What a greasy patch ringed with charge asks of a binder

Some protein surfaces pull a binder in two directions. This one offers oily side chains from isoleucine, leucine, valine and methionine, but acids, arginines and a lysine sit close among them. A binder has to cover the oily parts without leaving the charged and polar groups poorly matched. Which side chains manage both?

The target is a bacterial thiamine-phosphate synthase, an enzyme that helps make vitamin B1. The binder is a small helical protein of 65 residues. Everything here, structures and binding effects alike, comes from a computer model's reading of the interface, and nothing has been measured.

Target sequence: MKYEKQKVDYSLYLVTDRALSLGRSNLEVIKAAVSGGVTLVQLREKEASTQEFYREGLKIKDYLEAAHIPLIINDRIDIALALGADGVHLGQEDMPVDVARKILGPHKIIGASAFTRDGAVAAESMGADYLGLSPIFVTTTKPELAAEIGIQGISSLKRAVKIPIVGIGSMNQSNAYEAVKMGLDGVAVVSAICSQEDPKAAAQALKEEVLRAKKKLR

Starting binder sequence: SLAERLRERFSPRELEAIAEAYGRTLGKSRMSPEEFGENLESLLEAGVSAERIIDFVERIKEAIQ

Structure prediction before any mutation:
Amino acid sequence: MKYEKQKVDYSLYLVTDRALSLGRSNLEVIKAAVSGGVTLVQLREKEASTQEFYREGLKIKDYLEAAHIPLIINDRIDIALALGADGVHLGQEDMPVDVARKILGPHKIIGASAFTRDGAVAAESMGADYLGLSPIFVTTTKPELAAEIGIQGISSLKRAVKIPIVGIGSMNQSNAYEAVKMGLDGVAVVSAICSQEDPKAAAQALKEEVLRAKKKLR
Amino acid sequence: SLAERLRERFSPRELEAIAEAYGRTLGKSRMSPEEFGENLESLLEAGVSAERIIDFVERIKEAIQ
């Protein structure tokens, strides 16, 4: 095995967005962000053809392998298998986690989005290796769920599941410290890196906040 | 062709079930065998070997049994 999925570092998880990248390619943003301390990358392509997605993925995979950073493919299990990517991330409308586990086997990383406590527990039982939560979004738009799965619910949820939890959705330098201190294993960011003039510096600043919250550098 | 190889390996019912499962990967609730074939042909055209594509289809079949 290239590496064990139990040892993946979720601290700073870049999720690509071509439209938000200021005219740069995903690979350009990824290189700068990895130089800044990104630990995990998700390639996300909403508009690309299958051919474009696969060909771009080959270039990104080559770079990330040399940098020893895992590559996660958003949604497209077929492209993940075709590339030999390290895993996939699945949303609610994507293939069920248990079916994806059977297709991918025991060693590939499967991440799952969760929007309720019960959904998070179910995704773990179905074979997910990590969860993506949207605690900022829930806290600001769904106050009835904030205690369960918003920022204030993170510590309780960490007791309910054993797999890593990353926060995604409006994660940035102003909220990463608190979210990780409450128990997130890392933060997944899009515009907080992709839309910055200097993605390396943005990644460095975010990584420092995450590590400060985890108390690894104190 | 890839379409002929798939029809040799899988029954029409199997291909329909496989296409449905694959269609969920793309956010679709149903996918015809023709649409499924087009997506697989796109992978072939992009440079993925026919053997890898057939292996992927077989993995879906096994996963939904």

The binder meets the target through its second, third and fourth helices and a loop between the last two. Each round makes one or more mutations in the working design, the best version so far.

What happens if Thr25 to Ser and Leu26 to Phe, both in helix 2, are combined with Arg52 to Glu in helix 4? Together they are predicted to boost binding, and all three carry forward. Thr25 packs against target Ile77, while Ser25 has only light contacts around there. Position 26 stays against target Arg76, now with an aromatic ring. Arg52 gives up its side-chain hydrogen bonds to the backbone of target Leu81 and Ala82. The flat ring of Phe26 may suit Arg76 well, but no variant separates the three effects.

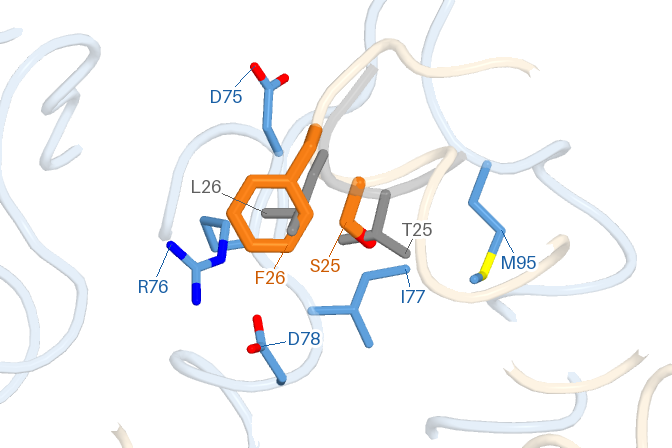
Binder mutations Thr25 to Ser and Leu26 to Phe near target Asp75, Arg76, Ile77, Asp78 and Met95, with old side chains gray, new ones orange and target residues blue. Here and below, any dashes link polar atoms that lie close in one sampled model; the text follows the consensus of the predictions, so the two can differ.

Next, how does the working design respond to Gly27 to His, in a loop, together with Phe56 to Val in helix 4? The pair is predicted to diminish binding greatly, so neither is kept. His27 gains a hydrogen bond to target Asp75, and binder Asn39 gains one to target Thr50. Phe56 had packed on target Asp78, Leu81 and Ile103; Val56 keeps the first two and loses Ile103. The smaller side chain probably covers less oily surface, though the share due to His27 is unknown.

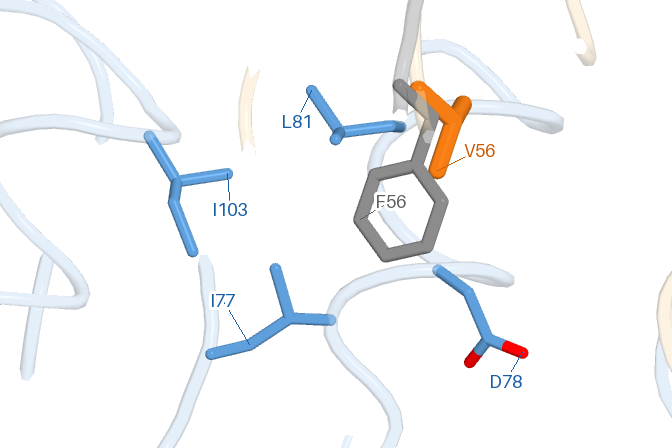
Binder mutation Phe56 to Val, with target Ile77, Asp78, Leu81 and Ile103.

Suppose Phe56 to Asn is tried by itself. What then? This single mutation is predicted to diminish binding by a wide margin, and Phe56 stays. Asn56 touches only target Leu81, and binder Arg59 no longer packs on Ile103. Asn39 picks up hydrogen bonds to target Thr50, Arg76 and Asp78, yet these do not rescue the prediction. A likely reason is that a short polar side chain cannot replace the oily bulk of Phe.

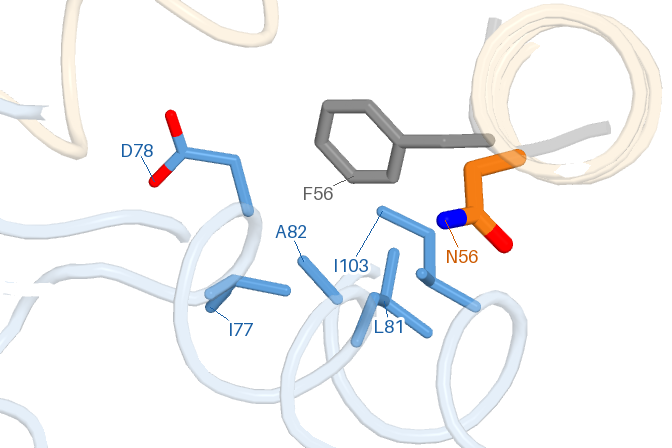
Binder mutation Phe56 to Asn, with target Ile77, Asp78, Leu81, Ala82 and Ile103.

Would Tyr22 to Arg in helix 2, paired with Phe56 to Tyr, do better or worse? Predicted binding is diminished heavily, and the working design is unchanged. Tyr22 packs on target Asp78 and hydrogen-bonds to it; Arg22 loses both contacts and brings its positive charge near target Arg76. Tyr56 still packs on Asp78 and Leu81 but not on Ile103, while Asn39 gains a hydrogen bond to Thr50. Repulsion between the two arginines may contribute, but the pair cannot be untangled.

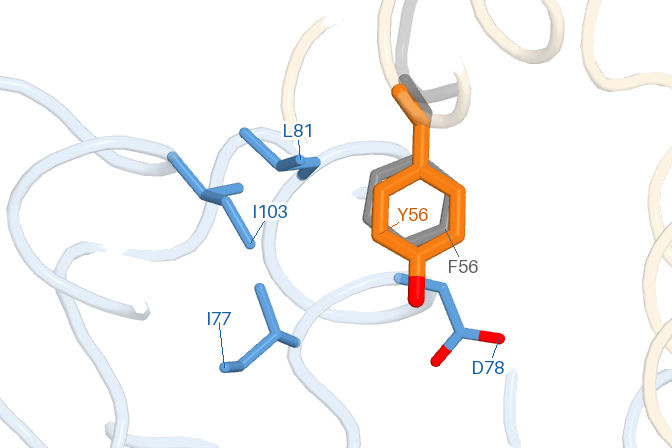
Binder mutation Phe56 to Tyr, with target Ile77, Asp78, Leu81 and Ile103.

What about Ala21 to Asp, one position before Tyr22, alongside Phe56 to His? The model expects a large loss of binding, so both are dropped. Ala21 had only a light contact with target Met95, whereas Phe56 packed on Asp78, Leu81 and Ile103. For the variant, the model gives no placement firm enough to read contacts from. Both newcomers are more polar than what they replace, which may suit the oily neighbors poorly.

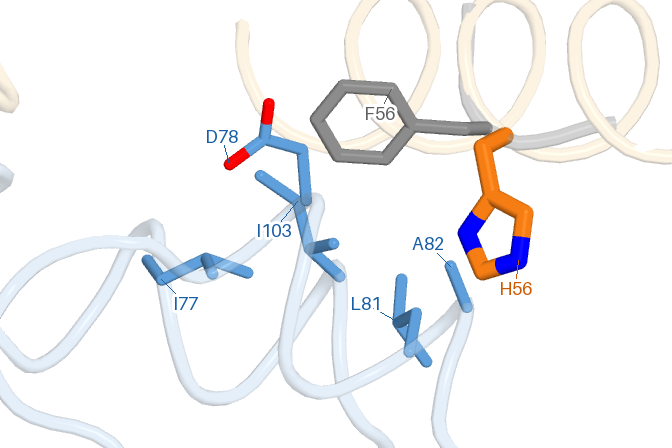
Binder mutation Phe56 to His, laid onto the earlier design's pose, with target Ile77, Asp78, Leu81, Ala82 and Ile103.

Now take Ala46 to Gln in helix 3 with Arg59 to Lys in helix 4. How does this pair fare? It is predicted to diminish binding strongly, and the working design keeps Ala46 and Arg59. Ala46 nestles against target Gln51 and Tyr54. Arg59 packs on Ile103 and uses its side chain to hydrogen-bond to that residue's backbone. The variant's interface is too uncertain to show which contacts survive. Gln may be too bulky at position 46, but the blame cannot be divided.

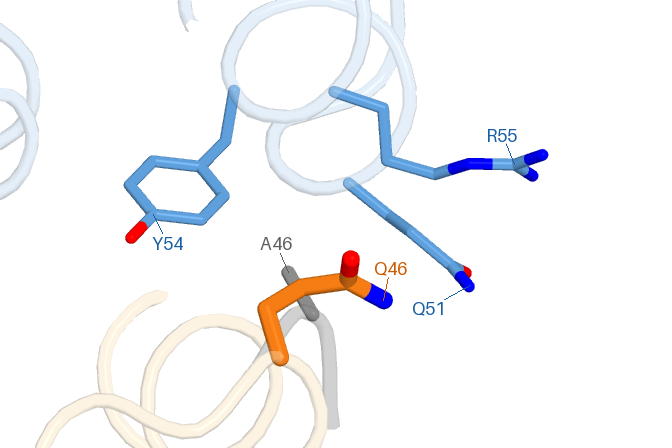
Binder mutation Ala46 to Gln, with target Gln51, Tyr54 and Arg55.

Back at position 21, what does Ala21 to Ile do on its own? It is predicted to boost binding, and Ile21 joins the working design. The light touch on target Met95 becomes real packing, and binder Ser25 gains a side-chain hydrogen bond to the backbone of Asp75. The likely gain is simple: more oily surface on the binder meets an oily side chain on the target.

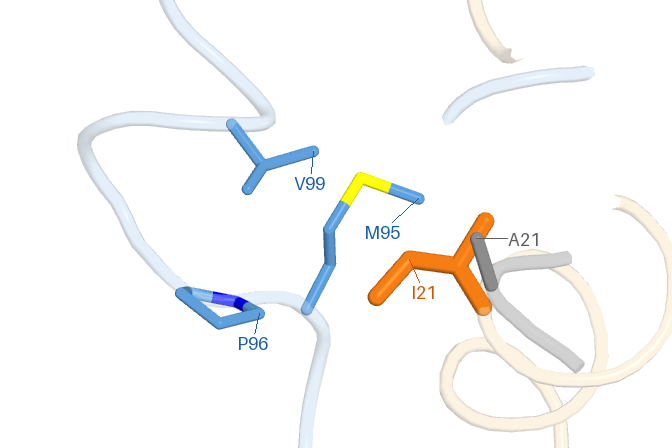
Binder mutation Ala21 to Ile, with target Met95, Pro96 and Val99.

Val48 sits in the loop before helix 4. What does one more carbon do there, in Val48 to Leu? The mutation is predicted to diminish binding greatly, so Val48 remains. Leu48 still packs on target Tyr54 and Ala82, just as Val48 does. The losses are elsewhere: Phe56 no longer packs on Ile77 or Ile103, and binder Ile60 leaves Ile103. The extra size may disturb how the neighboring helix settles.

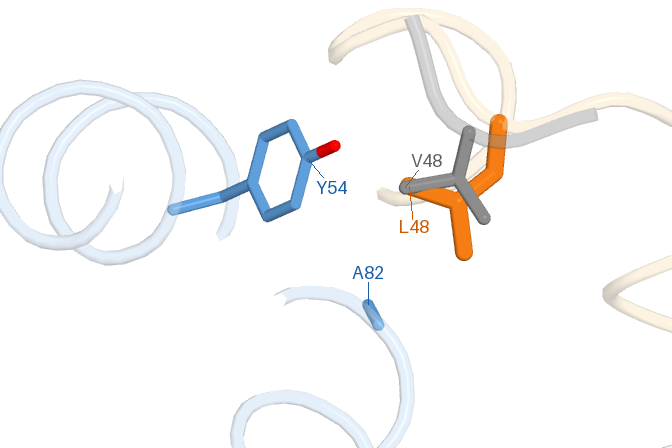
Binder mutation Val48 to Leu, with target Tyr54 and Ala82.

And if the new Ile21 is changed to Arg? Binding is predicted to be diminished by a large amount, and Ile21 is retained. Arg21 actually reaches more of the target, packing on both Met95 and Val99. Meanwhile binder Arg24 loses its packing on Asp94 and Met95, and Ser25 loses its hydrogen bond to the backbone of Asp75. A charged side chain is probably a poorer match than Ile for this oily spot.

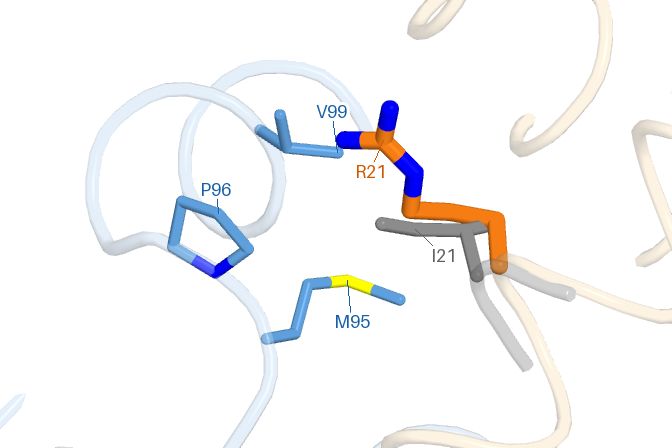
Binder mutation Ile21 to Arg, with target Met95, Pro96 and Val99.

Consider three mutations at once: Val48 to Ala, Phe56 to His, and Ala63 to Glu near the end of helix 4. What does the model expect? It predicts that they diminish binding severely, and none is carried forward. Before the change, Val48 packs on target Tyr54 and Ala82, Phe56 on Ile77, Asp78, Leu81 and Ile103, and Ala63 on Lys102 and Ile103. No dependable contacts can be read for the variant. Less oily surface at positions 48 and 56 may hurt, but the three effects remain mixed.

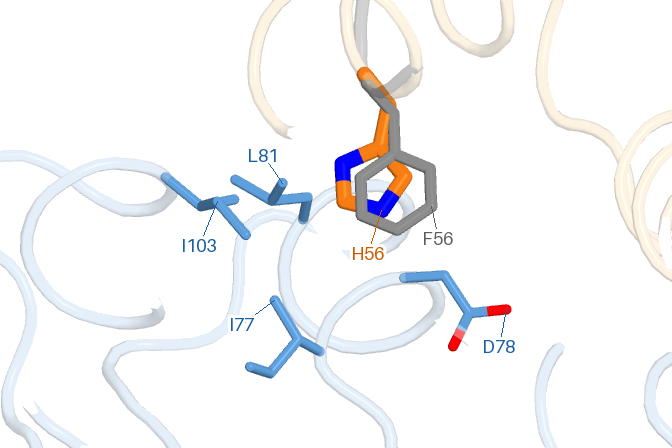
Binder mutation Phe56 to His, laid onto the earlier design's pose, with target Ile77, Asp78, Leu81 and Ile103.

How about Tyr22 to Met with Arg59 to Phe? This round, too, is predicted to diminish binding by a large margin, leaving the working design as it was. Tyr22 offers packing and a hydrogen bond to target Asp78; Arg59 offers packing on Ile103 and a side-chain hydrogen bond to its backbone. The variant's contacts cannot be placed with confidence. Met and Phe both lack the hydrogen-bonding groups they replace, which may explain the loss without showing which matters more.

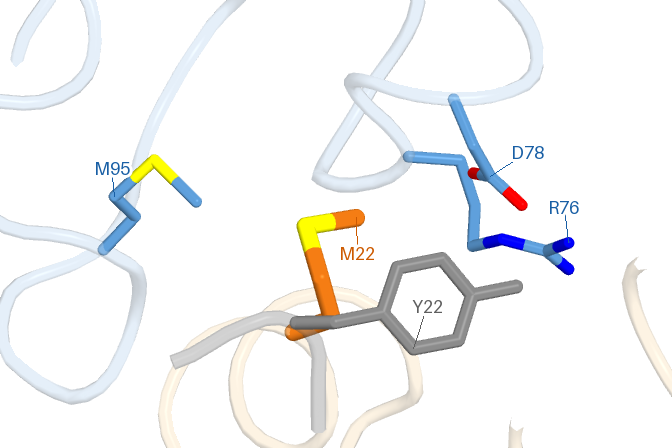
Binder mutation Tyr22 to Met, with target Arg76, Asp78 and Met95.

In helix 3, what is the effect of trimming Glu45 to Ala? Predicted binding is essentially unchanged, and Glu45 is kept. Its side chain had hydrogen-bonded to target Gln51 and its backbone to Arg55. Ala45 shows neither bond, only a faint contact with Gln51. The side chain of Glu45 therefore seems to add little overall, perhaps because polar groups can bond with water instead.

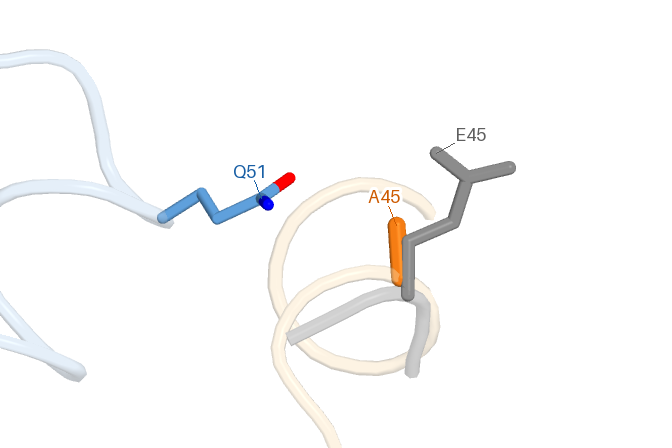
Binder mutation Glu45 to Ala, with target Gln51.

What if the mutations fall at two positions with no steady target contact, Phe36 to Gln in helix 3 and Glu62 to Arg in helix 4? The pair is predicted to boost binding, and both enter the working design. Neither new side chain gains a steady contact, and Phe56 even loses its packing on target Ile103. The contacts do not explain the improvement, nor do they show which mutation deserves credit.

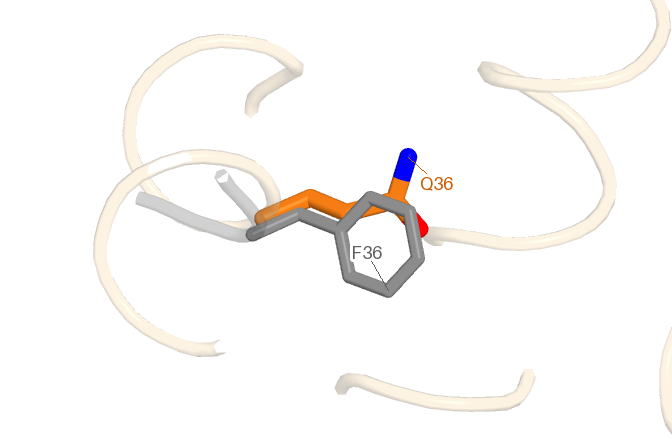
Binder mutation Phe36 to Gln, with no target residue close enough to be drawn.

Ala63 lies toward the end of helix 4. What follows from Ala63 to Arg alone? It is predicted to diminish binding greatly, so Ala63 stays. The small Ala packs on target Lys102, but the model cannot settle where Arg63 would go. A long side chain may simply be too large for this close contact, and its positive charge would not welcome a lysine.

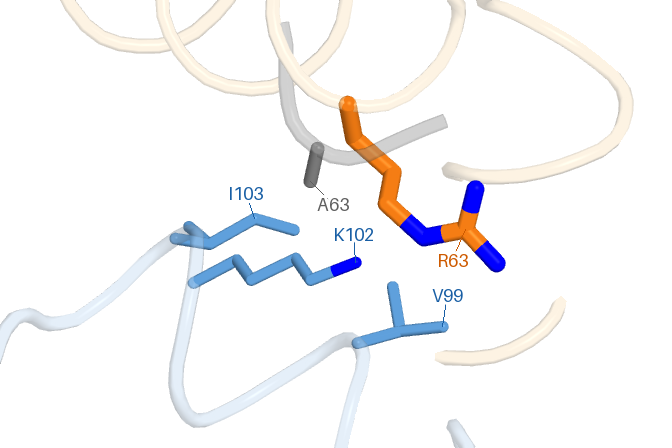
Binder mutation Ala63 to Arg, with target Val99, Lys102 and Ile103.

Glu45 to Gln removes the charge but keeps nearly the same shape. Does the prediction move? Hardly at all: binding is expected to stay about level, and Glu45 remains in the working design. The one listed contact, a hydrogen bond from the backbone of residue 45 to target Arg55, is present before and after. Since the backbone makes that bond, a change of side chain can plausibly leave it intact.

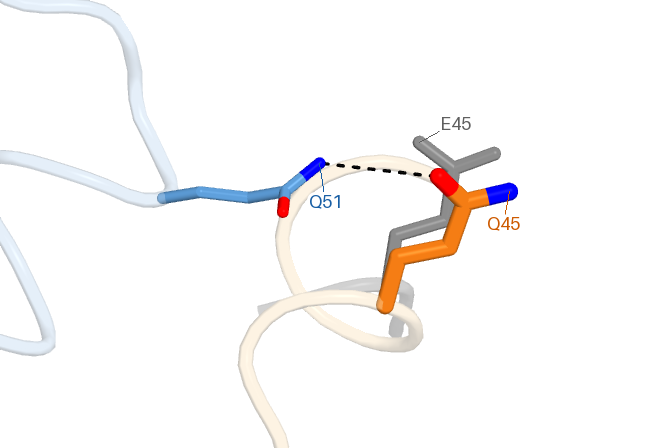
Binder mutation Glu45 to Gln, with target Gln51.

Tyr22 to Phe takes away a single hydroxyl group. How much does that matter? Enough that the mutation is predicted to diminish binding plainly, if less drastically than many others, and Tyr22 is kept. Phe22 still packs on target Asp78 but has lost the hydrogen bond to it. With the ring preserved, the missing hydroxyl is the likely cause.

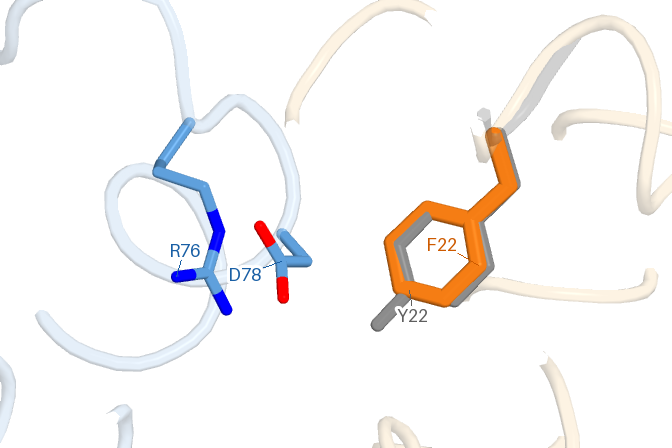
Binder mutation Tyr22 to Phe, with target Arg76 and Asp78.

Finally for position 56, what does Phe56 to Ser do? It is predicted to diminish binding greatly, and the working design stands. Phe56 packs on target Ile77, Asp78 and Leu81; Ser56 has just a slight contact with Leu81. Arg59 also stops packing on Ile103. Binder Leu43 trades Asp78 for Tyr54, and Asn39 gains a hydrogen bond to Thr50, but neither makes up the difference. Ser is probably too small and polar to fill the place of Phe.

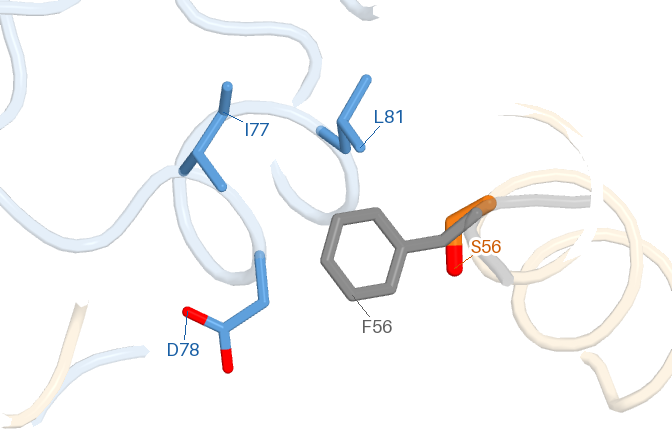
Binder mutation Phe56 to Ser, with target Ile77, Asp78 and Leu81.

The best design overall is therefore the one that carries Ala21 to Ile, Thr25 to Ser, Leu26 to Phe, Phe36 to Gln, Arg52 to Glu and Glu62 to Arg. It is predicted to bind far better than the starting design.

Final binder sequence: SLAERLRERFSPRELEAIAEIYGRSFGKSRMSPEEQGENLESLLEAGVSAEEIIDFVERIKRAIQ

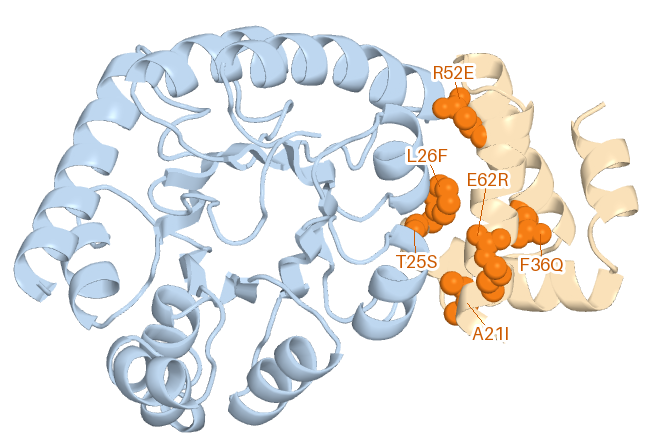
The whole final complex, with the target pale blue, the binder pale orange and the side chains that differ from the start shown as orange spheres.

What does this target want from a binder? The predictions favor a large, oily aromatic at position 56, against target Ile77, Asp78 and Leu81. Asn and Ser each fail there alone; Val, Tyr and His fail only in company, so their own costs are less certain. Position 22 favors Tyr, which combines a ring with a hydrogen bond to Asp78. Phe keeps only the ring and is predicted to be weaker, while Arg and Met were tried only alongside other mutations.

At position 21, an oily side chain such as Ile suits target Met95, and Arg does not. Val fits position 48 better than the larger Leu; Ala there was tested only within a losing group. Position 63 favors small Ala beside Lys102 over Arg, with Glu less clearly judged. Keeping Ala46 and Arg59 also looks prudent, although their replacements were never tested alone.

Position 45 is forgiving, since Ala and Gln both leave the prediction about level. The gains from the group at 25, 26 and 52, and from the pair at 36 and 62, belong to the combinations. Above all, the predictions warn against counting contacts: new hydrogen bonds did not make up for losing Phe56, and the wider reach of Arg21 did not make it better than Ile.